User: The target is Prophage PssSM-02, from Pseudomonas.

Target sequence: MDDLIQGLDGPRTAQQELFYDLEDAAAVIGWSVVELTAMAASGRTPDEAVTLMKICALLAAQQEKIGAYANEAKDKRIVRI

Starting nanobody: QVQLVEYGGGSVQAGGYLRLSCVASGSIDSILVPGWYRQAPGKERELVASIVTKNLTVYADSVKGRFTISRDNAKNTVYLQMNSLKPEDTAVYYCAADSDVFSPTVYWGQGTQVTVSS

Backbone model:
């Protein structure tokens, strides 16, 4: 058995803690994109809508990157020196 | 500099369809958040649809399910397929896009008239 069983009832490993932190950050970003795109879709001037959508594009790119790092942490491929 | 030119406007009966094209030209590597906006007589210009990322599009509630935005990167062209057209869709339709993530510069086309008669 691996660290997952111990993580249910015991302290997390550094890799498990990193994975969960990255997943949480990605989730916050994902929620923010949903809310910001909804704001852009209604009641905004064109300039405001473009600005919101550019922010969403940037956030989505970071979410994708963070998701890739979370997978590396899940697979224990990240090493702190 | 970026130039945007809209094509495909015209007059159509209610329930009909039109496809708009927005062709981008100029010295940019990519078009950011390309979108369609419209302005009906006496109203403010409003968002219709925009491509935010390859996996994320935004539509105004009034057009969801009837309009579809798409792009062809090889042709630097953004399309708006408008189905089930209503008289309320009558407006000048504008293409807009940005060329730089950190610049507040938005480029606009000259617009194309869409008229939907009862």
């Amino acid at each position: 058995m691996d660290d997952l069983i111990q993580g249910l009832d015991g302290p997390r490993t550094a890799q498990q803690e990193l994975f969960y932190d990255l997943e949480d950050a990605a989730a916050v970003i994902g929620w923010s994109v949903v809310e910001l795109t909804a704001m852009a879709a209604s009641g905004r001037t064109p300039d405001e809508a473009v600005t919101l959508m550019k922010i969403c594009a940037l956030l989505a790119a970071q979410q994708e990157k963070i998701g890739a790092y979370a997978n590396e942490a899940k697979d224990k491929r990240i090493v702190r020196i | 500099q970026v130039q945007l030119v809209e094509y495909g406007g015209g007059s159509v009966q209610a329930g009909g369809y039109l496809r708009l094209s927005c062709v981008a030209s100029g010295s940019i590597d990519s078009i950011l958040v390309p979108g369609w906006y419209r302005q009906a007589p006496g109203k403010e210009r409003e968002l219709v649809a925009s491509i935010v990322t390859k996996n994320l599009t935004v539509y105004a509630d009034s057009v969801k399910g009837r309009f579809t935005i798409s792009r062809d990167n090889a042709k630097n062209t953004v399309y708006l397929q408008m189905n089930s057209l209503k008289p309320e869709d009558t407006a000048v339709y504008y293409c807009a896009a940005d060329s730089d993530v950190f610049s507040p510069t938005v480029y606009w086309g000259q617009g194309t008239q869409v008229t939907v008669s009862s």

Reply: The structures and all effects on binding come from computed predictions, not from measurements.

User: With each chain numbered sequentially, what does Leu32Val do in the nanobody?

Reply: Predicted affinity increases, and this design becomes the template. Neither leucine nor the smaller valine keeps a consistent target contact at this CDR1 position, so the contacts do not explain the gain. The branching of valine close to the backbone may help shape the loop.

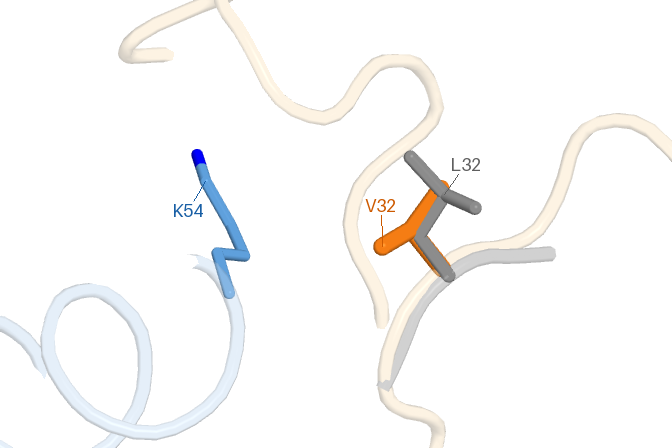
Leu32Val is shown with target Lys54, with the old side chain in gray, the new one in orange and the target in blue. In every panel, a dashed line is a polar contact in that particular model; the discussion ignores those that don't recur across predictions.

User: What about Val52Trp + Val101Glu?

Reply: Predicted affinity decreases sharply, so the template stays. In CDR2, Val52 nestles against target Met53, Cys56 and Ala57, but tryptophan keeps only Ala57, and binder Leu47 also parts from Met53. In CDR3, Glu101 still meets target Leu58 but loses valine's packing and backbone hydrogen bond with target Lys54. Either the bulk or the charge could be responsible.

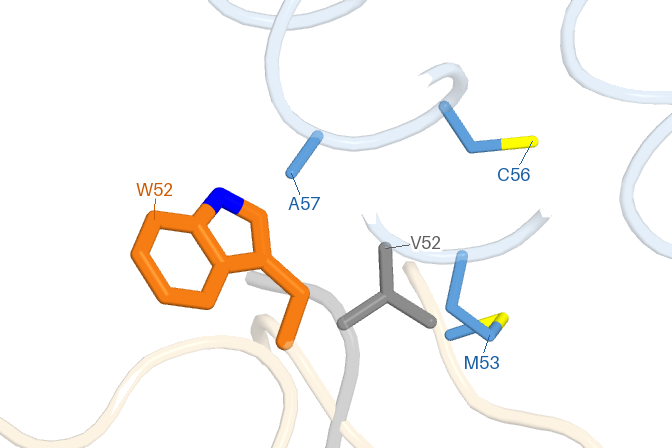
Val52Trp is shown with target Met53, Cys56 and Ala57.

User: How does Val52Asp + Ser103Asp fare?

Reply: There is a large decrease in predicted affinity, and the pair is dropped. No reliable binding arrangement emerges, so the new contacts are unknown. Aspartate at 52 would bring a charge into a largely nonpolar patch, which is probably costly. Replacing Ser103 in CDR3 might also disturb its backbone hydrogen bond with target Lys54.

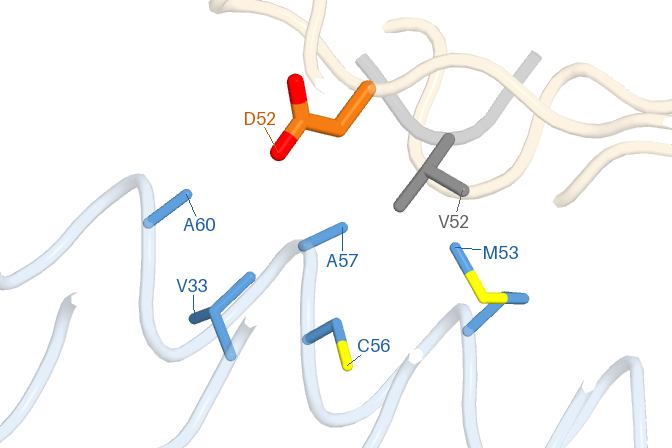
Val52Asp appears with target Val33, Met53, Cys56, Ala57 and Ala60.

User: And Val32Leu + Pro34Ser + Thr53Ser + Val101Ile?

Reply: Predicted affinity decreases steeply, and none is kept. Ser53 in CDR2 loses threonine's contact with target Ala57. Ile101 retains the backbone hydrogen bond to target Lys54 but stops packing against it, while the restored Leu32 only grazes the target. Position 34 in CDR1 has no lasting contact before or after. Elsewhere, binder Leu47 leaves target Met53 and binder Phe102 leaves target Leu58. No single change can be blamed.

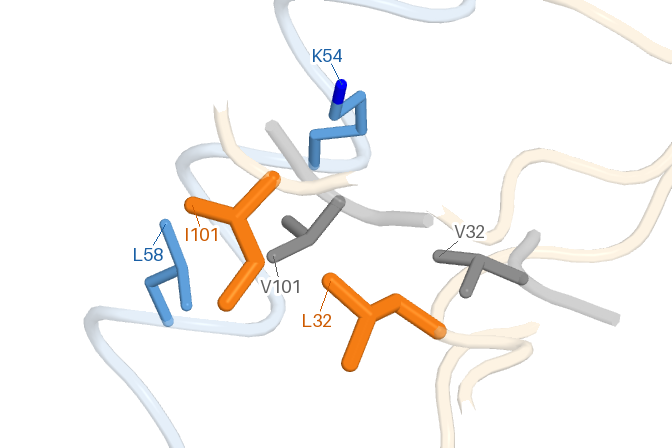
Val101Ile and Val32Leu are drawn with target Lys54 and Leu58.

User: What happens with Asp98Thr?

Reply: This change decreases predicted affinity, so Asp98 stays. The CDR3 aspartate forms a salt bridge with target Lys54. Neutral threonine rests against the lysine but cannot pair with its charge, and binder Val101 also loses its backbone hydrogen bond there. That suggests a need for an acidic side chain at 98.

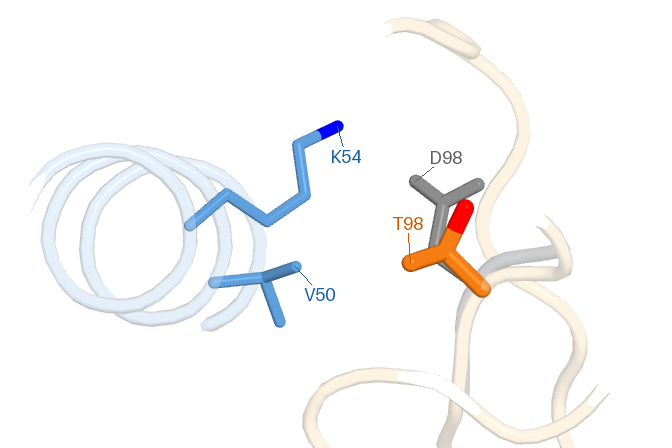
Asp98Thr is shown with target Val50 and Lys54.

User: What does Val52Trp + Asp100Glu + Val101Ile + Ser103Thr give?

Reply: It gives a decrease in predicted affinity, leaving the template as it is. The conservative CDR3 changes preserve their contacts with target Lys54 and Leu58. Trp52 again loses target Met53 and Cys56, and although binder Leu56 picks up Cys56, binder Leu47 and Thr53 lose their packing. Tryptophan is the likeliest cause, perhaps being too large to sit snugly against this helix.

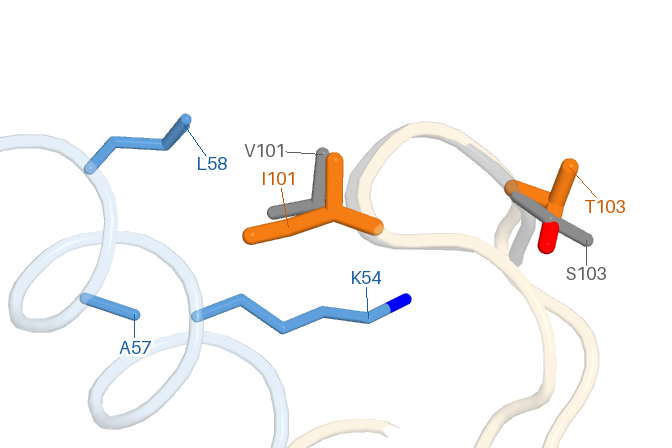
Val101Ile and Ser103Thr appear with target Lys54, Ala57 and Leu58.

User: How about Leu56Ile + Tyr59Phe?

Reply: Predicted affinity increases, and both CDR2 changes enter the template. Like leucine, Ile56 brushes target Val33 and Thr37, and it now also skims Ala60. Phe59 lacks tyrosine's hydroxyl but keeps its faint contact with target Ala41. The pair may suit this mostly nonpolar edge, though such small differences neither explain the gain nor show which change matters.

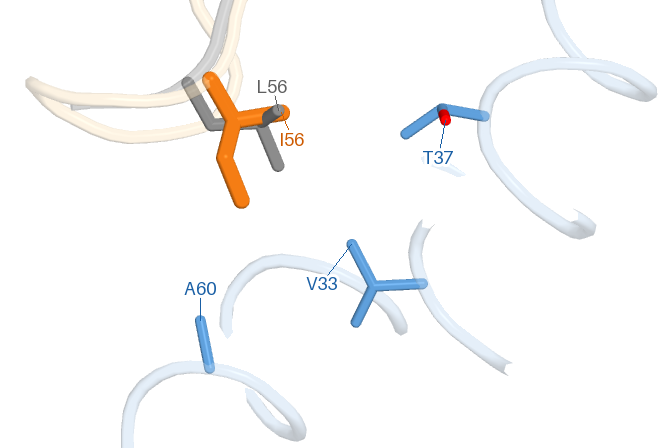
Leu56Ile is drawn with target Val33, Thr37 and Ala60.

User: What comes of Asp98Glu + Val101Asp + Phe102Tyr + Val106Tyr?

Reply: Predicted affinity decreases greatly, and these CDR3 changes are discarded. Glu98 keeps the salt bridge to target Lys54, and Tyr106 still lies against target Val50. However, Asp101 and Tyr102 lose hold of the target, including Leu58, while binder Val33 and Ser103 lose their contacts with Lys54. More polar side chains are plausibly poor partners for that leucine.

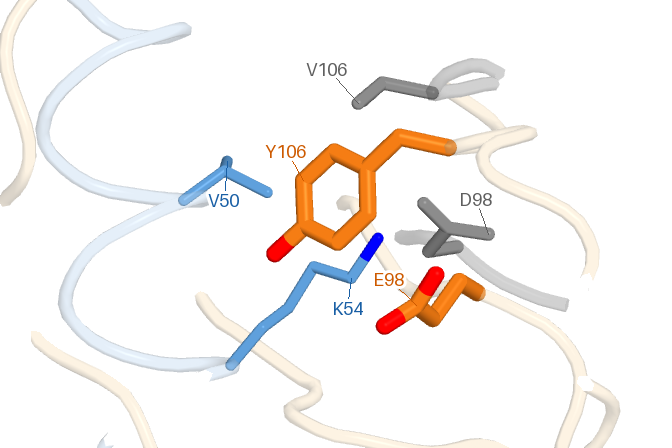
Asp98Glu and Val106Tyr are shown with target Val50 and Lys54.

User: And Val33Ser + Ser50Lys + Phe59Val + Ser103Asp?

Reply: A large decrease in predicted affinity rules this design out. It cannot be placed on the target with confidence, so only the old contacts offer clues. Binder Val33 in CDR1 and Ser50 in CDR2 both touch target Met53, where losing nonpolar surface or adding a long, charged lysine could spoil the fit. Ser103Asp also features in the earlier design with an uncertain placement, but is isolated in neither.

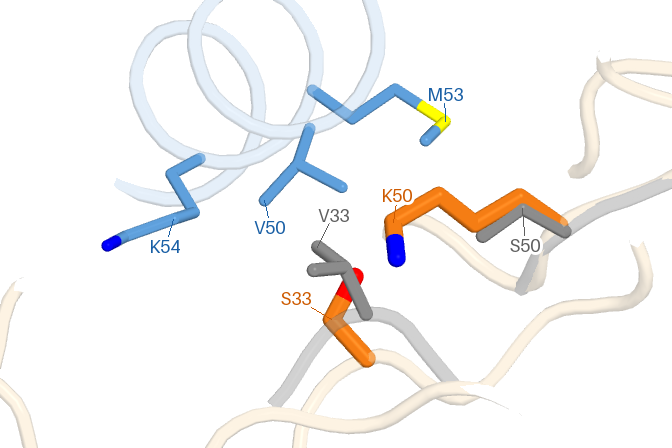
Val33Ser and Ser50Lys are laid onto the template's pose, with target Val50, Met53 and Lys54.

User: What is the effect of Val101Pro + Thr105Ser?

Reply: Predicted affinity decreases, and the template holds. Proline keeps the contact with target Leu58 but gives up valine's packing and backbone hydrogen bond with target Lys54. Position 105, also in CDR3, has no persistent contact either way, which points toward the proline.

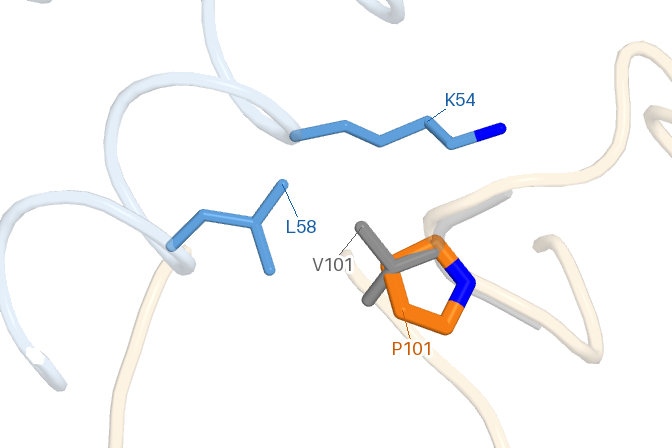
Val101Pro appears with target Lys54 and Leu58.

User: How does Pro34Ser + Thr53Asn do?

Reply: The pair sharply decreases predicted affinity and is set aside. Asn53 trades threonine's packing against target Ala57 for a glancing touch on Ala60. Ser34, like proline, has no stable target contact. Some contacts form elsewhere, but binder Leu47 loses target Met53 and binder Val52 loses target Cys56. Removing the rigid proline may shift how the binding face sits.

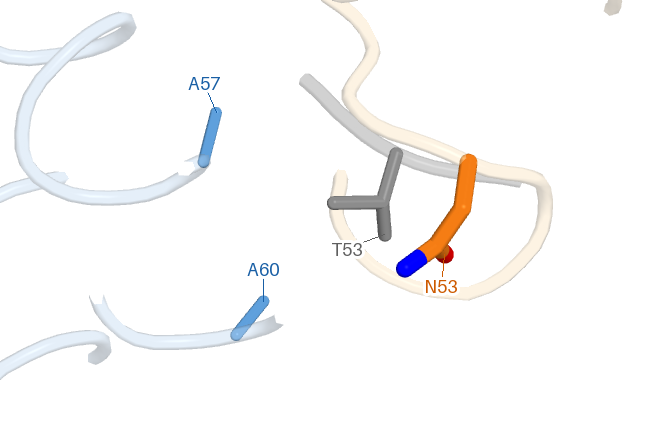
Thr53Asn is drawn with target Ala57 and Ala60.

User: What about Val101Pro alone?

Reply: Predicted affinity decreases here too, so valine remains. This time the backbone hydrogen bond to target Lys54 survives, as does the Leu58 contact. Both proline designs lose packing against Lys54, so that loss or a constrained loop is a better explanation than the hydrogen bond.

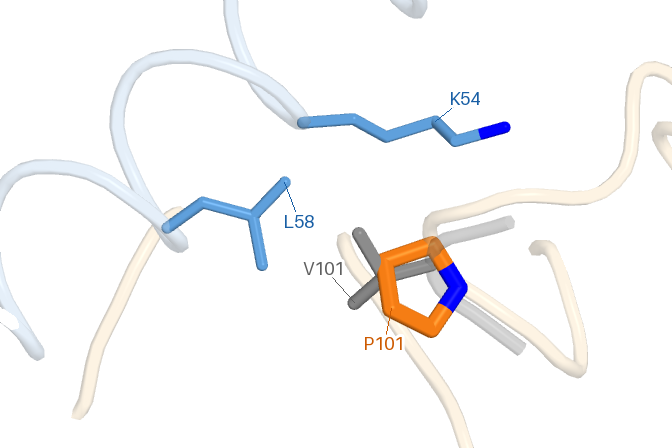
Val101Pro is shown with target Lys54 and Leu58.

User: What does Asp29Ser + Ile31Leu + Thr53Asn + Val106Leu do?

Reply: It increases predicted affinity and becomes the template. Positions 29 and 31 in CDR1 have no regular target contact before or after, Asn53 again swaps target Ala57 for a light touch on Ala60, and Leu106 meets target Val50 as valine does. The gains gather around target Lys54, which acquires packing from binder Val32 and Asp98 and a backbone hydrogen bond with Asp100. The loops may settle more closely around it, though no one change earns the credit. Since Asn53 is tolerated here, Pro34Ser looks more suspect in their earlier pairing.

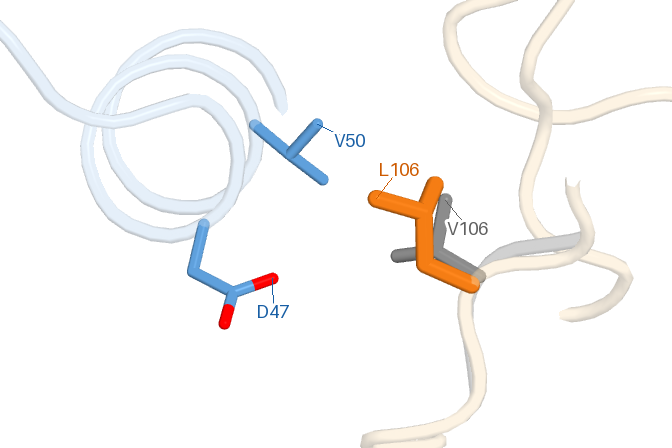
Val106Leu appears with target Asp47 and Val50.

User: And Thr57Leu?

Reply: Predicted affinity is essentially unchanged, and the template keeps threonine. Neither residue engages the target steadily at this CDR2 position, so the added nonpolar surface seems to find no partner.

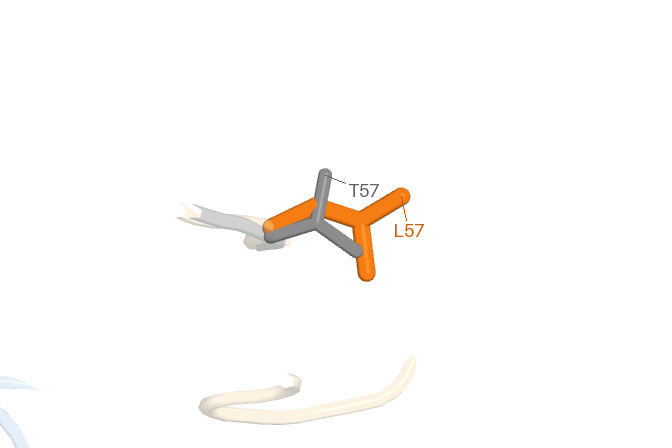
Thr57Leu is shown, with no target residue close enough to draw.

User: What happens with Phe59Lys?

Reply: Predicted affinity stays about level, and Phe59 is retained. Lysine grazes target Ala41 just as phenylalanine does, suggesting that this peripheral position needs no aromatic ring and can accept a charge.

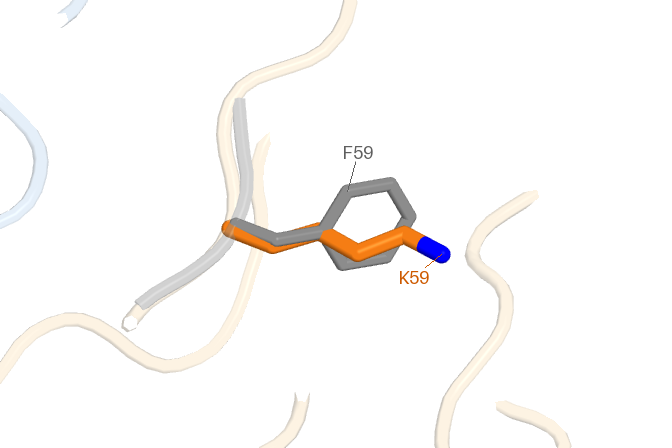
Phe59Lys appears without target residues, as none is near enough.

User: How does Val101Tyr fare?

Reply: There is no appreciable shift in predicted affinity, so Val101 stays. Tyrosine keeps the packing against target Lys54 and Leu58, reaches Ala57, and makes a backbone hydrogen bond to Lys54 that valine lacks in this template. The binder's own Lys54 also forms a salt bridge with target Glu64. The ring appears to fit, but the contacts do not explain why it brings no gain.

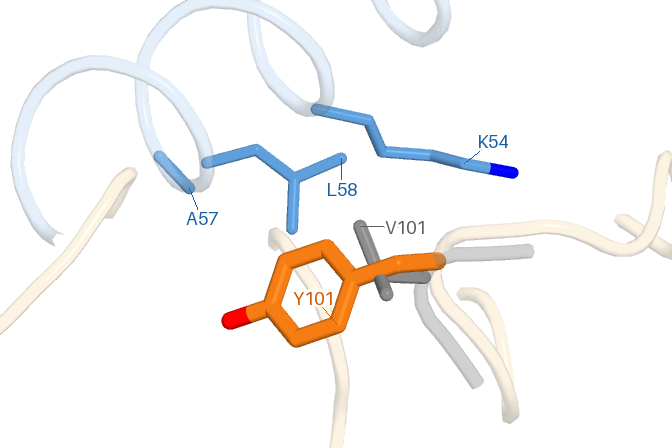
Val101Tyr is drawn with target Lys54, Ala57 and Leu58.

User: What about Pro34Ser + Leu106Val?

Reply: Predicted affinity decreases steeply, and neither change is adopted. Val106 still meets target Val50, and position 34 still lacks a consistent contact. Yet binder Val32, Leu47 and Val52 lose target Lys54, Met53 and Cys56, respectively. Every design with Pro34Ser fares much worse and loses the Leu47 contact, so proline probably supports the binding face indirectly, although that change is never made alone.

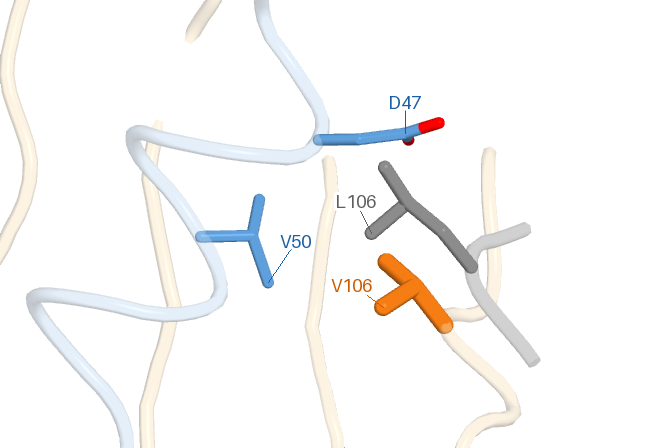
Leu106Val is shown with target Asp47 and Val50.

User: Which design is best overall?

Reply: It is the template carrying Asp29Ser + Ile31Leu + Leu32Val + Thr53Asn + Leu56Ile + Tyr59Phe + Val106Leu. Predicted affinity increases greatly over the starting nanobody, and the interface is modelled with moderate confidence.

Final sequence: QVQLVEYGGGSVQAGGYLRLSCVASGSISSLVVPGWYRQAPGKERELVASIVNKNITVFADSVKGRFTISRDNAKNTVYLQMNSLKPEDTAVYYCAADSDVFSPTLYWGQGTQVTVSS

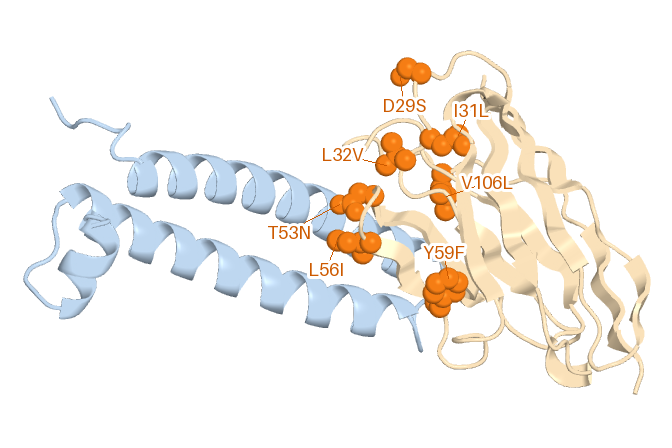
The whole final complex shows the target in pale blue and the binder in pale orange, with side chains that differ from the start as orange spheres.

User: What does this target want from a binder?

Reply: The predictions favor nonpolar cover for its helical surface, with polar partners around target Lys54. That lysine takes a salt bridge from binder Asp98, best kept acidic, backbone hydrogen bonds with Asp100 and Ser103, and packing from valines 32, 33 and 101.

Target Met53 is surrounded by binder Val33, Leu47, Ser50, Val52 and Val58, where small or aliphatic, uncharged side chains appear preferred. Target Leu58 suits hydrophobic partners such as Val101 and Phe102, with tyrosine tolerated at 101. Binder Leu106 covers target Val50, while framework Tyr37, Arg45 and Trp108, never varied, meet target Pro46.

The predictions also favor keeping binder Pro34, despite its lack of direct contact, and avoiding threonine at 98 and proline at 101. Less certainly, because the evidence comes from combined changes, they disfavor tryptophan or aspartate at 52, serine at 33, lysine at 50, and acidic side chains at 101 or 103.